Researcher: The binder covers a patch of thioredoxin made of a helical stretch and neighbouring loops that carry two tryptophans.

The target sequence is: MRELTLYNEDNFREIERHEGVAVVRFSAPWCPPCQMSEDIFNHFAEQIESDIKVGKVNVDLAPVLTTKYEIWGMPSVLMFKDGQLVQRIPGVKSAGFYQQALLELKKGQ

The starting minibinder, 72 residues long, is: SRERRQRRALRKLIELIEERGLSAEEERALARVFVASFMKPGGTREEAEALLEELSPEEQEVWREVIEEFYQ

Computed backbone of the complex, before any changes:
Amino acid sequence: MRELTLYNEDNFREIERHEGVAVVRFSAPWCPPCQMSEDIFNHFAEQIESDIKVGKVNVDLAPVLTTKYEIWGMPSVLMFKDGQLVQRIPGVKSAGFYQQALLELKKGQ
Amino acid sequence: SRERRQRRALRKLIELIEERGLSAEEERALARVFVASFMKPGGTREEAEALLEELSPEEQEVWREVIEEFYQ
């Protein structure tokens, strides 16, 4: 089981300064779709390259990140390349959806 | 819809932070009450207005405008 880093305003610069790909899931404990889909995201995270940063944010504990990245719905998965937000995926998606989005990101730029 | 109101209010918050040059501390305080009031389901105007007590006078001016944007 791959352990996901918990990001907040204190350590999110690790994502914003990362040279490479990062994937970050925004969620909340009061969000039923987030609870029901966590295993889907965890399985996706276990299947990707180890040099990709993968983490999560609790919106209650990171309100500035939540507003900065304009999180409209939850869960939301954001994908970064070289510190830049390049993909925003709101809602519950399959692991295959995330895998395809990651592939498209690696092909671009 | 509630999602449309969330988006409108959040954009108003972002605009006001920039226009008034709010500090990082002021931004964090406003972001916290925004998440508590408008992203969590079941919030009411009265609950959002009660959070004014946790804010400085300058933050209160911003928060009142954001509340109006959400509930207009």

Modeller: Every structure and effect here is computed, and none is confirmed by experiment. Each step modifies the incumbent, the best design so far, and is compared with it.

Researcher: Tell me plainly whether p.Val35Thr, in helix 2, helps or harms binding.

Modeller: It harms predicted binding greatly. Val35 rests on the target's Val59, Pro63 and Thr66, while the variant has no reliable pose. Threonine is similar in size, so its hydroxyl probably suits this largely nonpolar spot poorly.

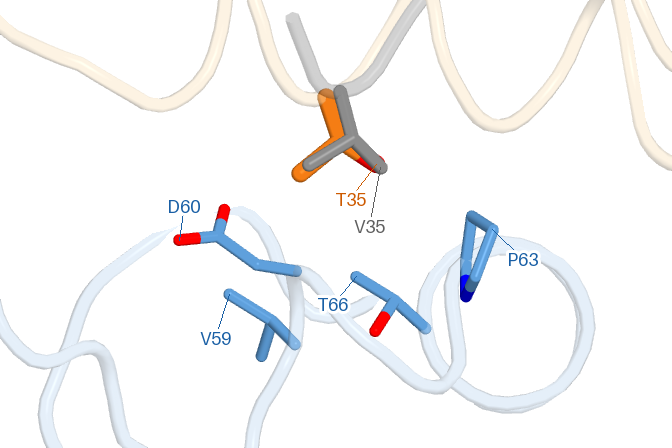
The p.Val35Thr change, old side chain gray and new orange, with target Val59, Asp60, Pro63 and Thr66 in blue. Each close-up shows one of several predicted models, with close polar atoms joined by dashes; only those that persist from model to model count as bonds in the text.

Researcher: Will the target be bound less tightly after p.Val35Lys?

Modeller: Yes, far less tightly in the prediction. Again no convincing complex forms, plausibly because a long, charged side chain cannot fit valine's niche.

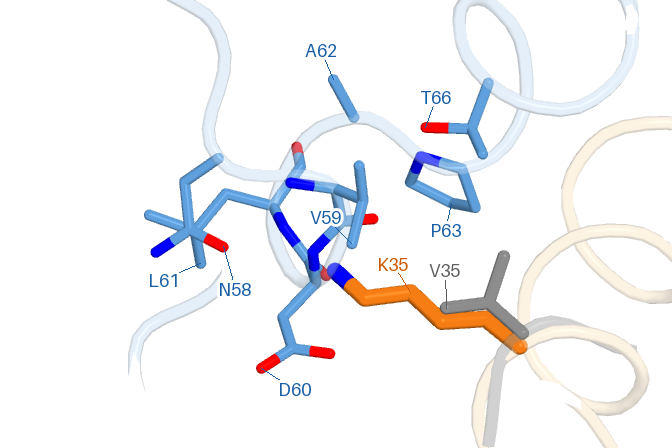
The p.Val35Lys variant laid onto the earlier pose, near target Val59, Pro63 and Thr66.

Researcher: Is p.Glu26Arg, in helix 2, likely to strengthen binding?

Modeller: Yes, that is predicted, and it becomes the incumbent. Neither residue steadily touches the target, so the effect may be indirect. The binder's Gln6 and Phe34 gain contact with target Trp72, and its Arg28 hydrogen-bonds to the backbone of target Leu61, while its Met39 leaves target Ile71.

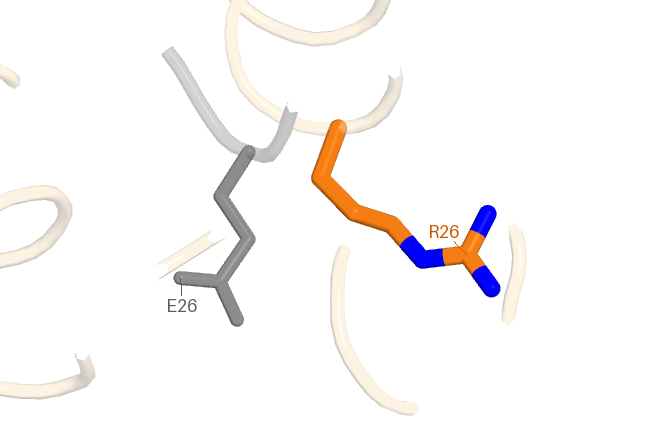
The p.Glu26Arg change, with no target residue close enough to draw.

Researcher: Does the p.Leu10Ala variant, changed in helix 1, bind more tightly than the incumbent?

Modeller: No, modelled binding is much weaker. Leu10 lies against the target's Thr67, Glu70 and Trp72. Alanine keeps none of these contacts, presumably being too short.

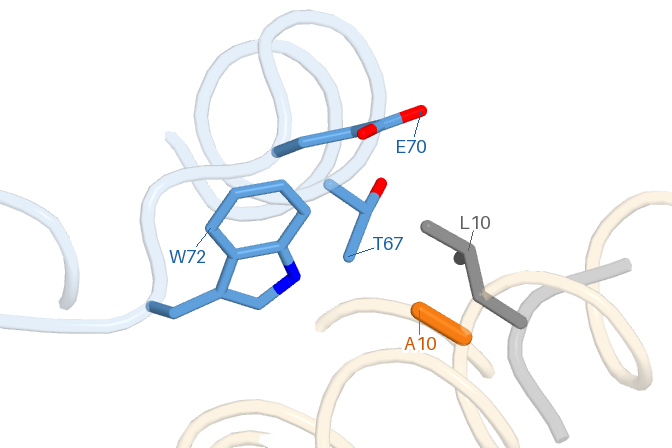
The p.Leu10Ala change beside target Thr67, Glu70 and Trp72.

Researcher: I'm curious whether p.Gln6Ile, also in helix 1, leaves the target bound more firmly.

Modeller: Yes, more firmly by prediction, and it is carried forward. Both residues touch target Trp72, but nonpolar isoleucine may suit the ring better. Among other shifts, binder Glu3 reaches that ring as binder Leu10 leaves it, and binder Arg28 loses its hydrogen bond and a salt bridge.

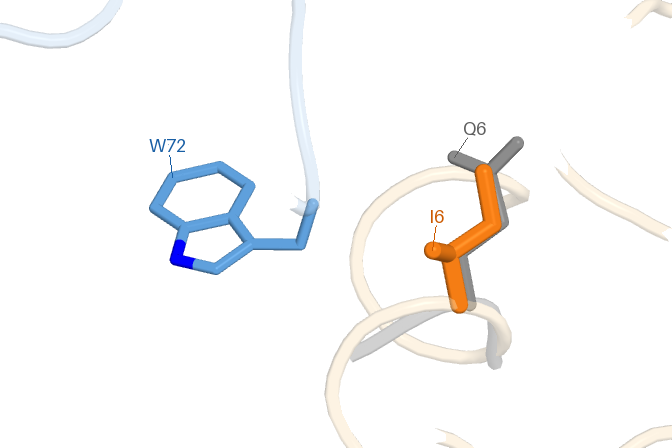
The p.Gln6Ile change by target Trp72, with the old binder laid onto the new pose.

Researcher: What consequence do p.Met39Val, p.Lys40Tyr and p.Pro41Arg have together?

Modeller: Predicted binding becomes far weaker. All three original loop residues touch target Trp30, and the methionine also reaches target Ile71, Trp72 and Met74. The variant cannot be placed with confidence, and no single change can be blamed.

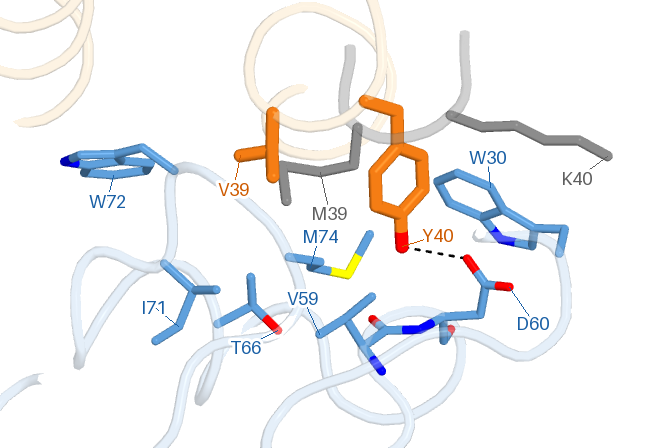
The p.Met39Val and p.Lys40Tyr changes near target Trp30, Ile71, Trp72 and Met74.

Researcher: Does p.Ala31Gln, in helix 2, help or harm?

Modeller: It harms computed binding severely. Ala31 sits against the target's Pro63, Val64 and Thr67, and glutamine leaves no dependable pose. There is probably room for only a small side chain.

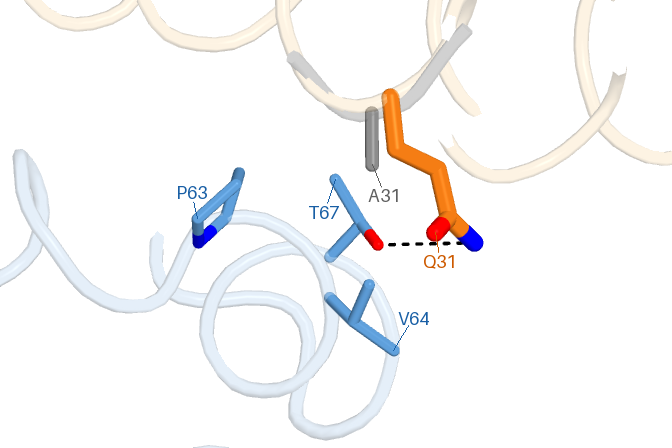
The p.Ala31Gln change facing target Pro63, Val64 and Thr67.

Researcher: Will the target be held less tightly after p.Ser1Gln?

Modeller: No, about equally tightly as modelled, so the incumbent stays. At this tip of the binder, neither residue makes lasting contact with the target.

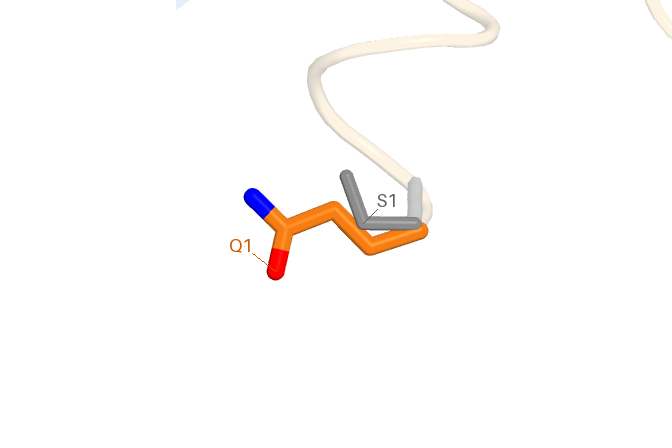
The p.Ser1Gln change, with no target residue in drawing range.

Researcher: Is p.Ala36Arg likely to strengthen binding?

Modeller: No, it is predicted to be roughly neutral and is not kept. Although next to the binder's Val35, neither side chain steadily engages the target.

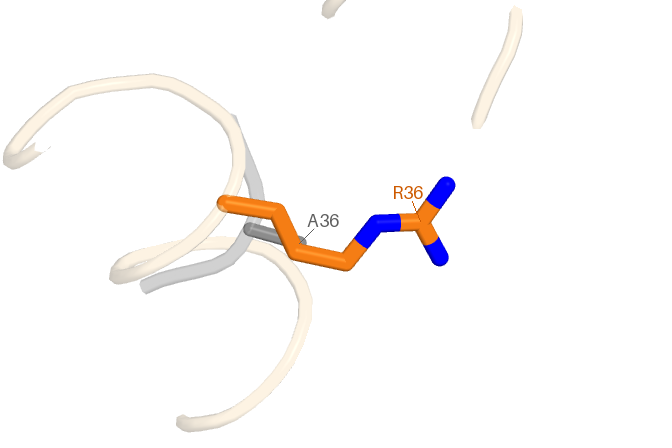
The p.Ala36Arg change, with no target residue near enough to show.

Researcher: Does the p.Glu3Tyr variant bind more tightly than the incumbent?

Modeller: No, expected binding is essentially unchanged, and Glu3 stays. Either residue at this helix 1 position touches target Trp72 and Gly73, so an aromatic ring seems to add little.

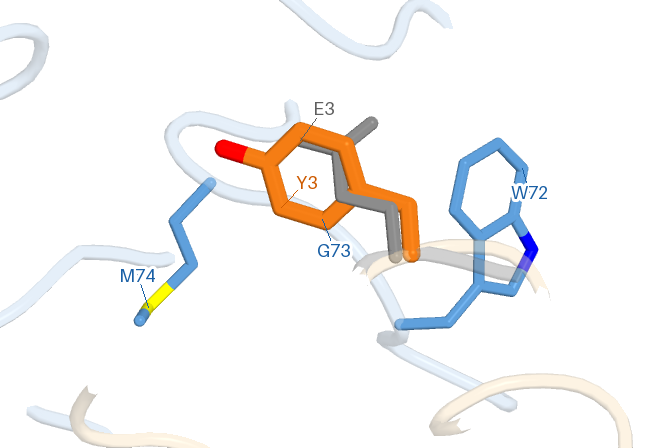
The p.Glu3Tyr change beside target Trp72, Gly73 and Met74.

Researcher: I wonder whether p.Leu10Tyr leaves the target bound more firmly.

Modeller: No, far less firmly in the prediction. Tyrosine keeps leucine's contacts with target Thr67 and Glu70, adding target Trp72 and a hydrogen bond to the Thr67 backbone. However, binder Ile14 loses target Glu70 and binder Ala31 loses target Thr67, so the larger ring may disturb neighbouring packing.

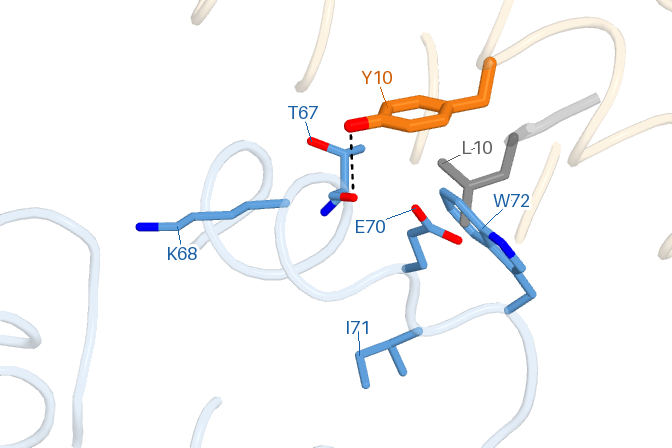
The p.Leu10Tyr change among target Thr67, Glu70 and Trp72.

Researcher: What do p.Glu3Tyr, p.Glu27Tyr and p.Val35Tyr together do to binding?

Modeller: Modelled binding becomes much weaker, with no trustworthy pose. Binder Glu27 only grazes target Val64, and p.Glu3Tyr alone is neutral. Crowding in valine's niche is a plausible cause, though this step does not isolate it.

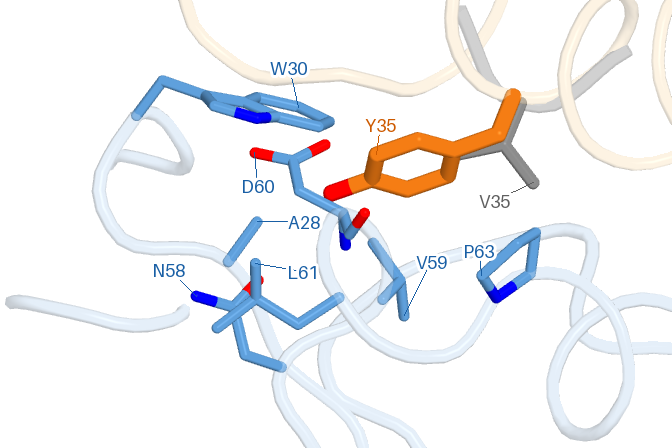
The p.Val35Tyr change laid onto the earlier pose, near target Trp30, Val59 and Pro63.

Researcher: Tell me whether p.Lys40Phe helps or harms.

Modeller: It harms predicted binding badly. This loop lysine leans on target Trp30, and with phenylalanine the binder finds no settled placement. A nearby tryptophan apparently does not guarantee that a ring will fit.

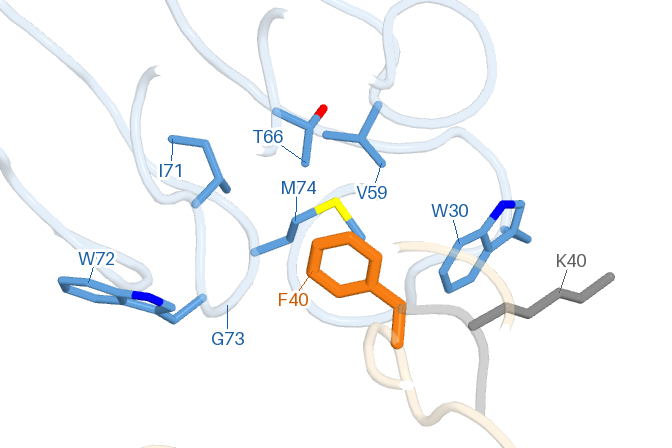
The p.Lys40Phe change near target Trp30, Ile71 and Met74.

Researcher: Will the target be bound less tightly after p.Lys40Ile?

Modeller: Yes, much less tightly as computed. Isoleucine still meets target Trp30, but binder Met39 no longer does. Branching near the backbone may distort the loop.

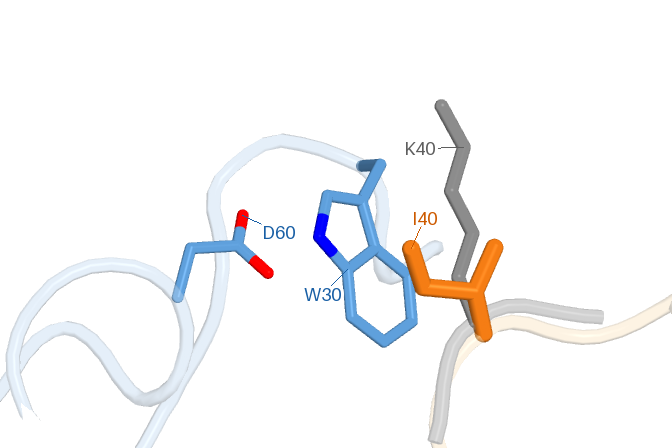
The p.Lys40Ile change beside target Trp30 and Asp60.

Researcher: Are p.Met39Phe, p.Lys40Arg and p.Pro41Ile together likely to strengthen binding?

Modeller: No, they are predicted to weaken it greatly. Phe39 trades target Trp72 for Thr66, Arg40 stays on target Trp30, and Ile41 loses proline's contact with that ring. The loop's shape may suffer, but the three effects cannot be separated.

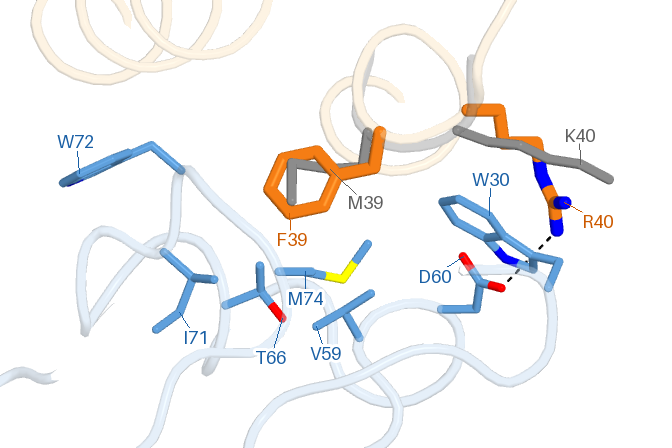
The p.Met39Phe and p.Lys40Arg changes near target Trp30, Thr66, Ile71 and Met74.

Researcher: Does the p.Lys40Glu variant bind more tightly than the incumbent?

Modeller: No, predicted binding is weaker, though less drastically than with isoleucine or phenylalanine. Glutamate still touches target Trp30, and binder Arg28 gains a salt bridge to target Glu9, so the contacts do not explain the loss.

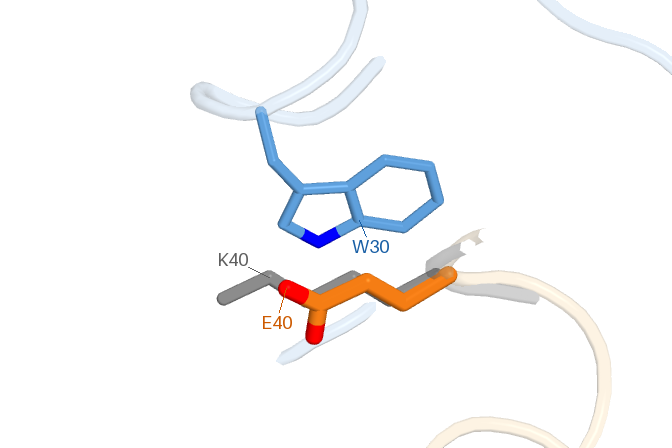
The p.Lys40Glu change beside target Trp30.

Researcher: I'm curious whether p.Phe34His, in helix 2, gives a firmer hold.

Modeller: No, a far looser one is expected. Phe34 only brushes target Thr67, whereas histidine contacts target Thr66 and hydrogen-bonds to target Thr67 and the Ile71 backbone. Among other shifts, binder Ala31 loses target Thr67 and binder Met39 loses target Trp30. The new bonds may not repay burying a polar ring.

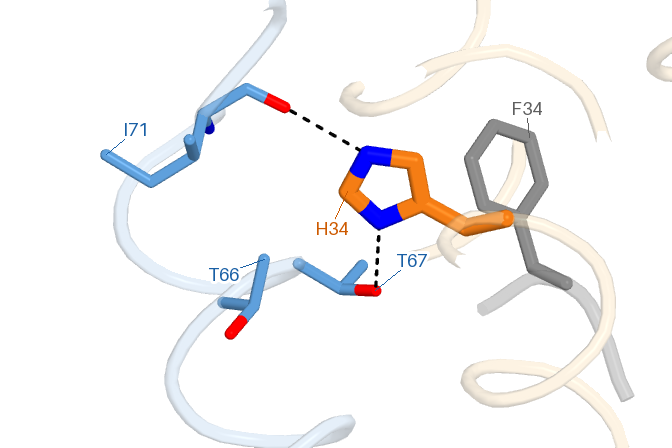
The p.Phe34His change facing target Thr66, Thr67 and Ile71.

Researcher: What consequence do p.Arg7Phe, p.Ile14Ala and p.Glu47Asp have together?

Modeller: Predicted binding becomes stronger, and all three are kept. In helix 1, Phe7 replaces arginine against target Trp72, and Ala14 only skims target Glu70, where isoleucine packs. Asp47, in helix 3, makes no steady contact, like the glutamate it replaces. Binder Leu10 gains target Ile71 and Trp72, and binder Arg11 forms a salt bridge with target Glu70. Aromatic packing and charge pairing may both contribute, but no single change earns the credit.

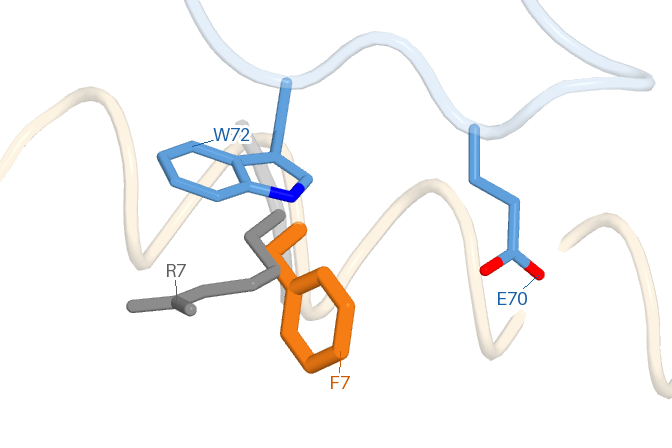
The p.Arg7Phe change beside target Glu70 and Trp72.

Researcher: Which design is best overall?

Modeller: The one carrying p.Gln6Ile, p.Arg7Phe, p.Ile14Ala, p.Glu26Arg and p.Glu47Asp. It has a confidently modelled interface and is predicted to bind far better than the start.

Its sequence is: SRERRIFRALRKLAELIEERGLSAERERALARVFVASFMKPGGTREDAEALLEELSPEEQEVWREVIEEFYQ

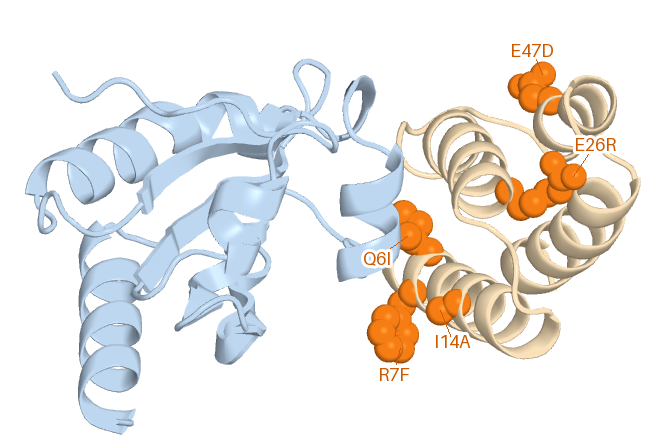
The whole final complex, target pale blue and binder pale orange, with side chains that differ from the start as orange spheres.

Researcher: What does this target want from a binder?

Modeller: The predictions favor nonpolar side chains around target Trp72, here the binder's Ile6, Phe7 and Leu10, with its Arg11 pairing with target Glu70. Against the target's helical stretch, from Pro63 to Thr67, they favor a small Ala31, a nonpolar Phe34 and a compact Val35 on the binder. Over target Trp30, they favor keeping the binder's Met39, Lys40 and Pro41 loop.

They disfavor shrinking binder position 10 to alanine or enlarging it to tyrosine, adding bulk at 31, putting polar groups at 34 or 35, and replacing the lysine at 40. Extra hydrogen bonds do not appear to compensate for disturbed packing.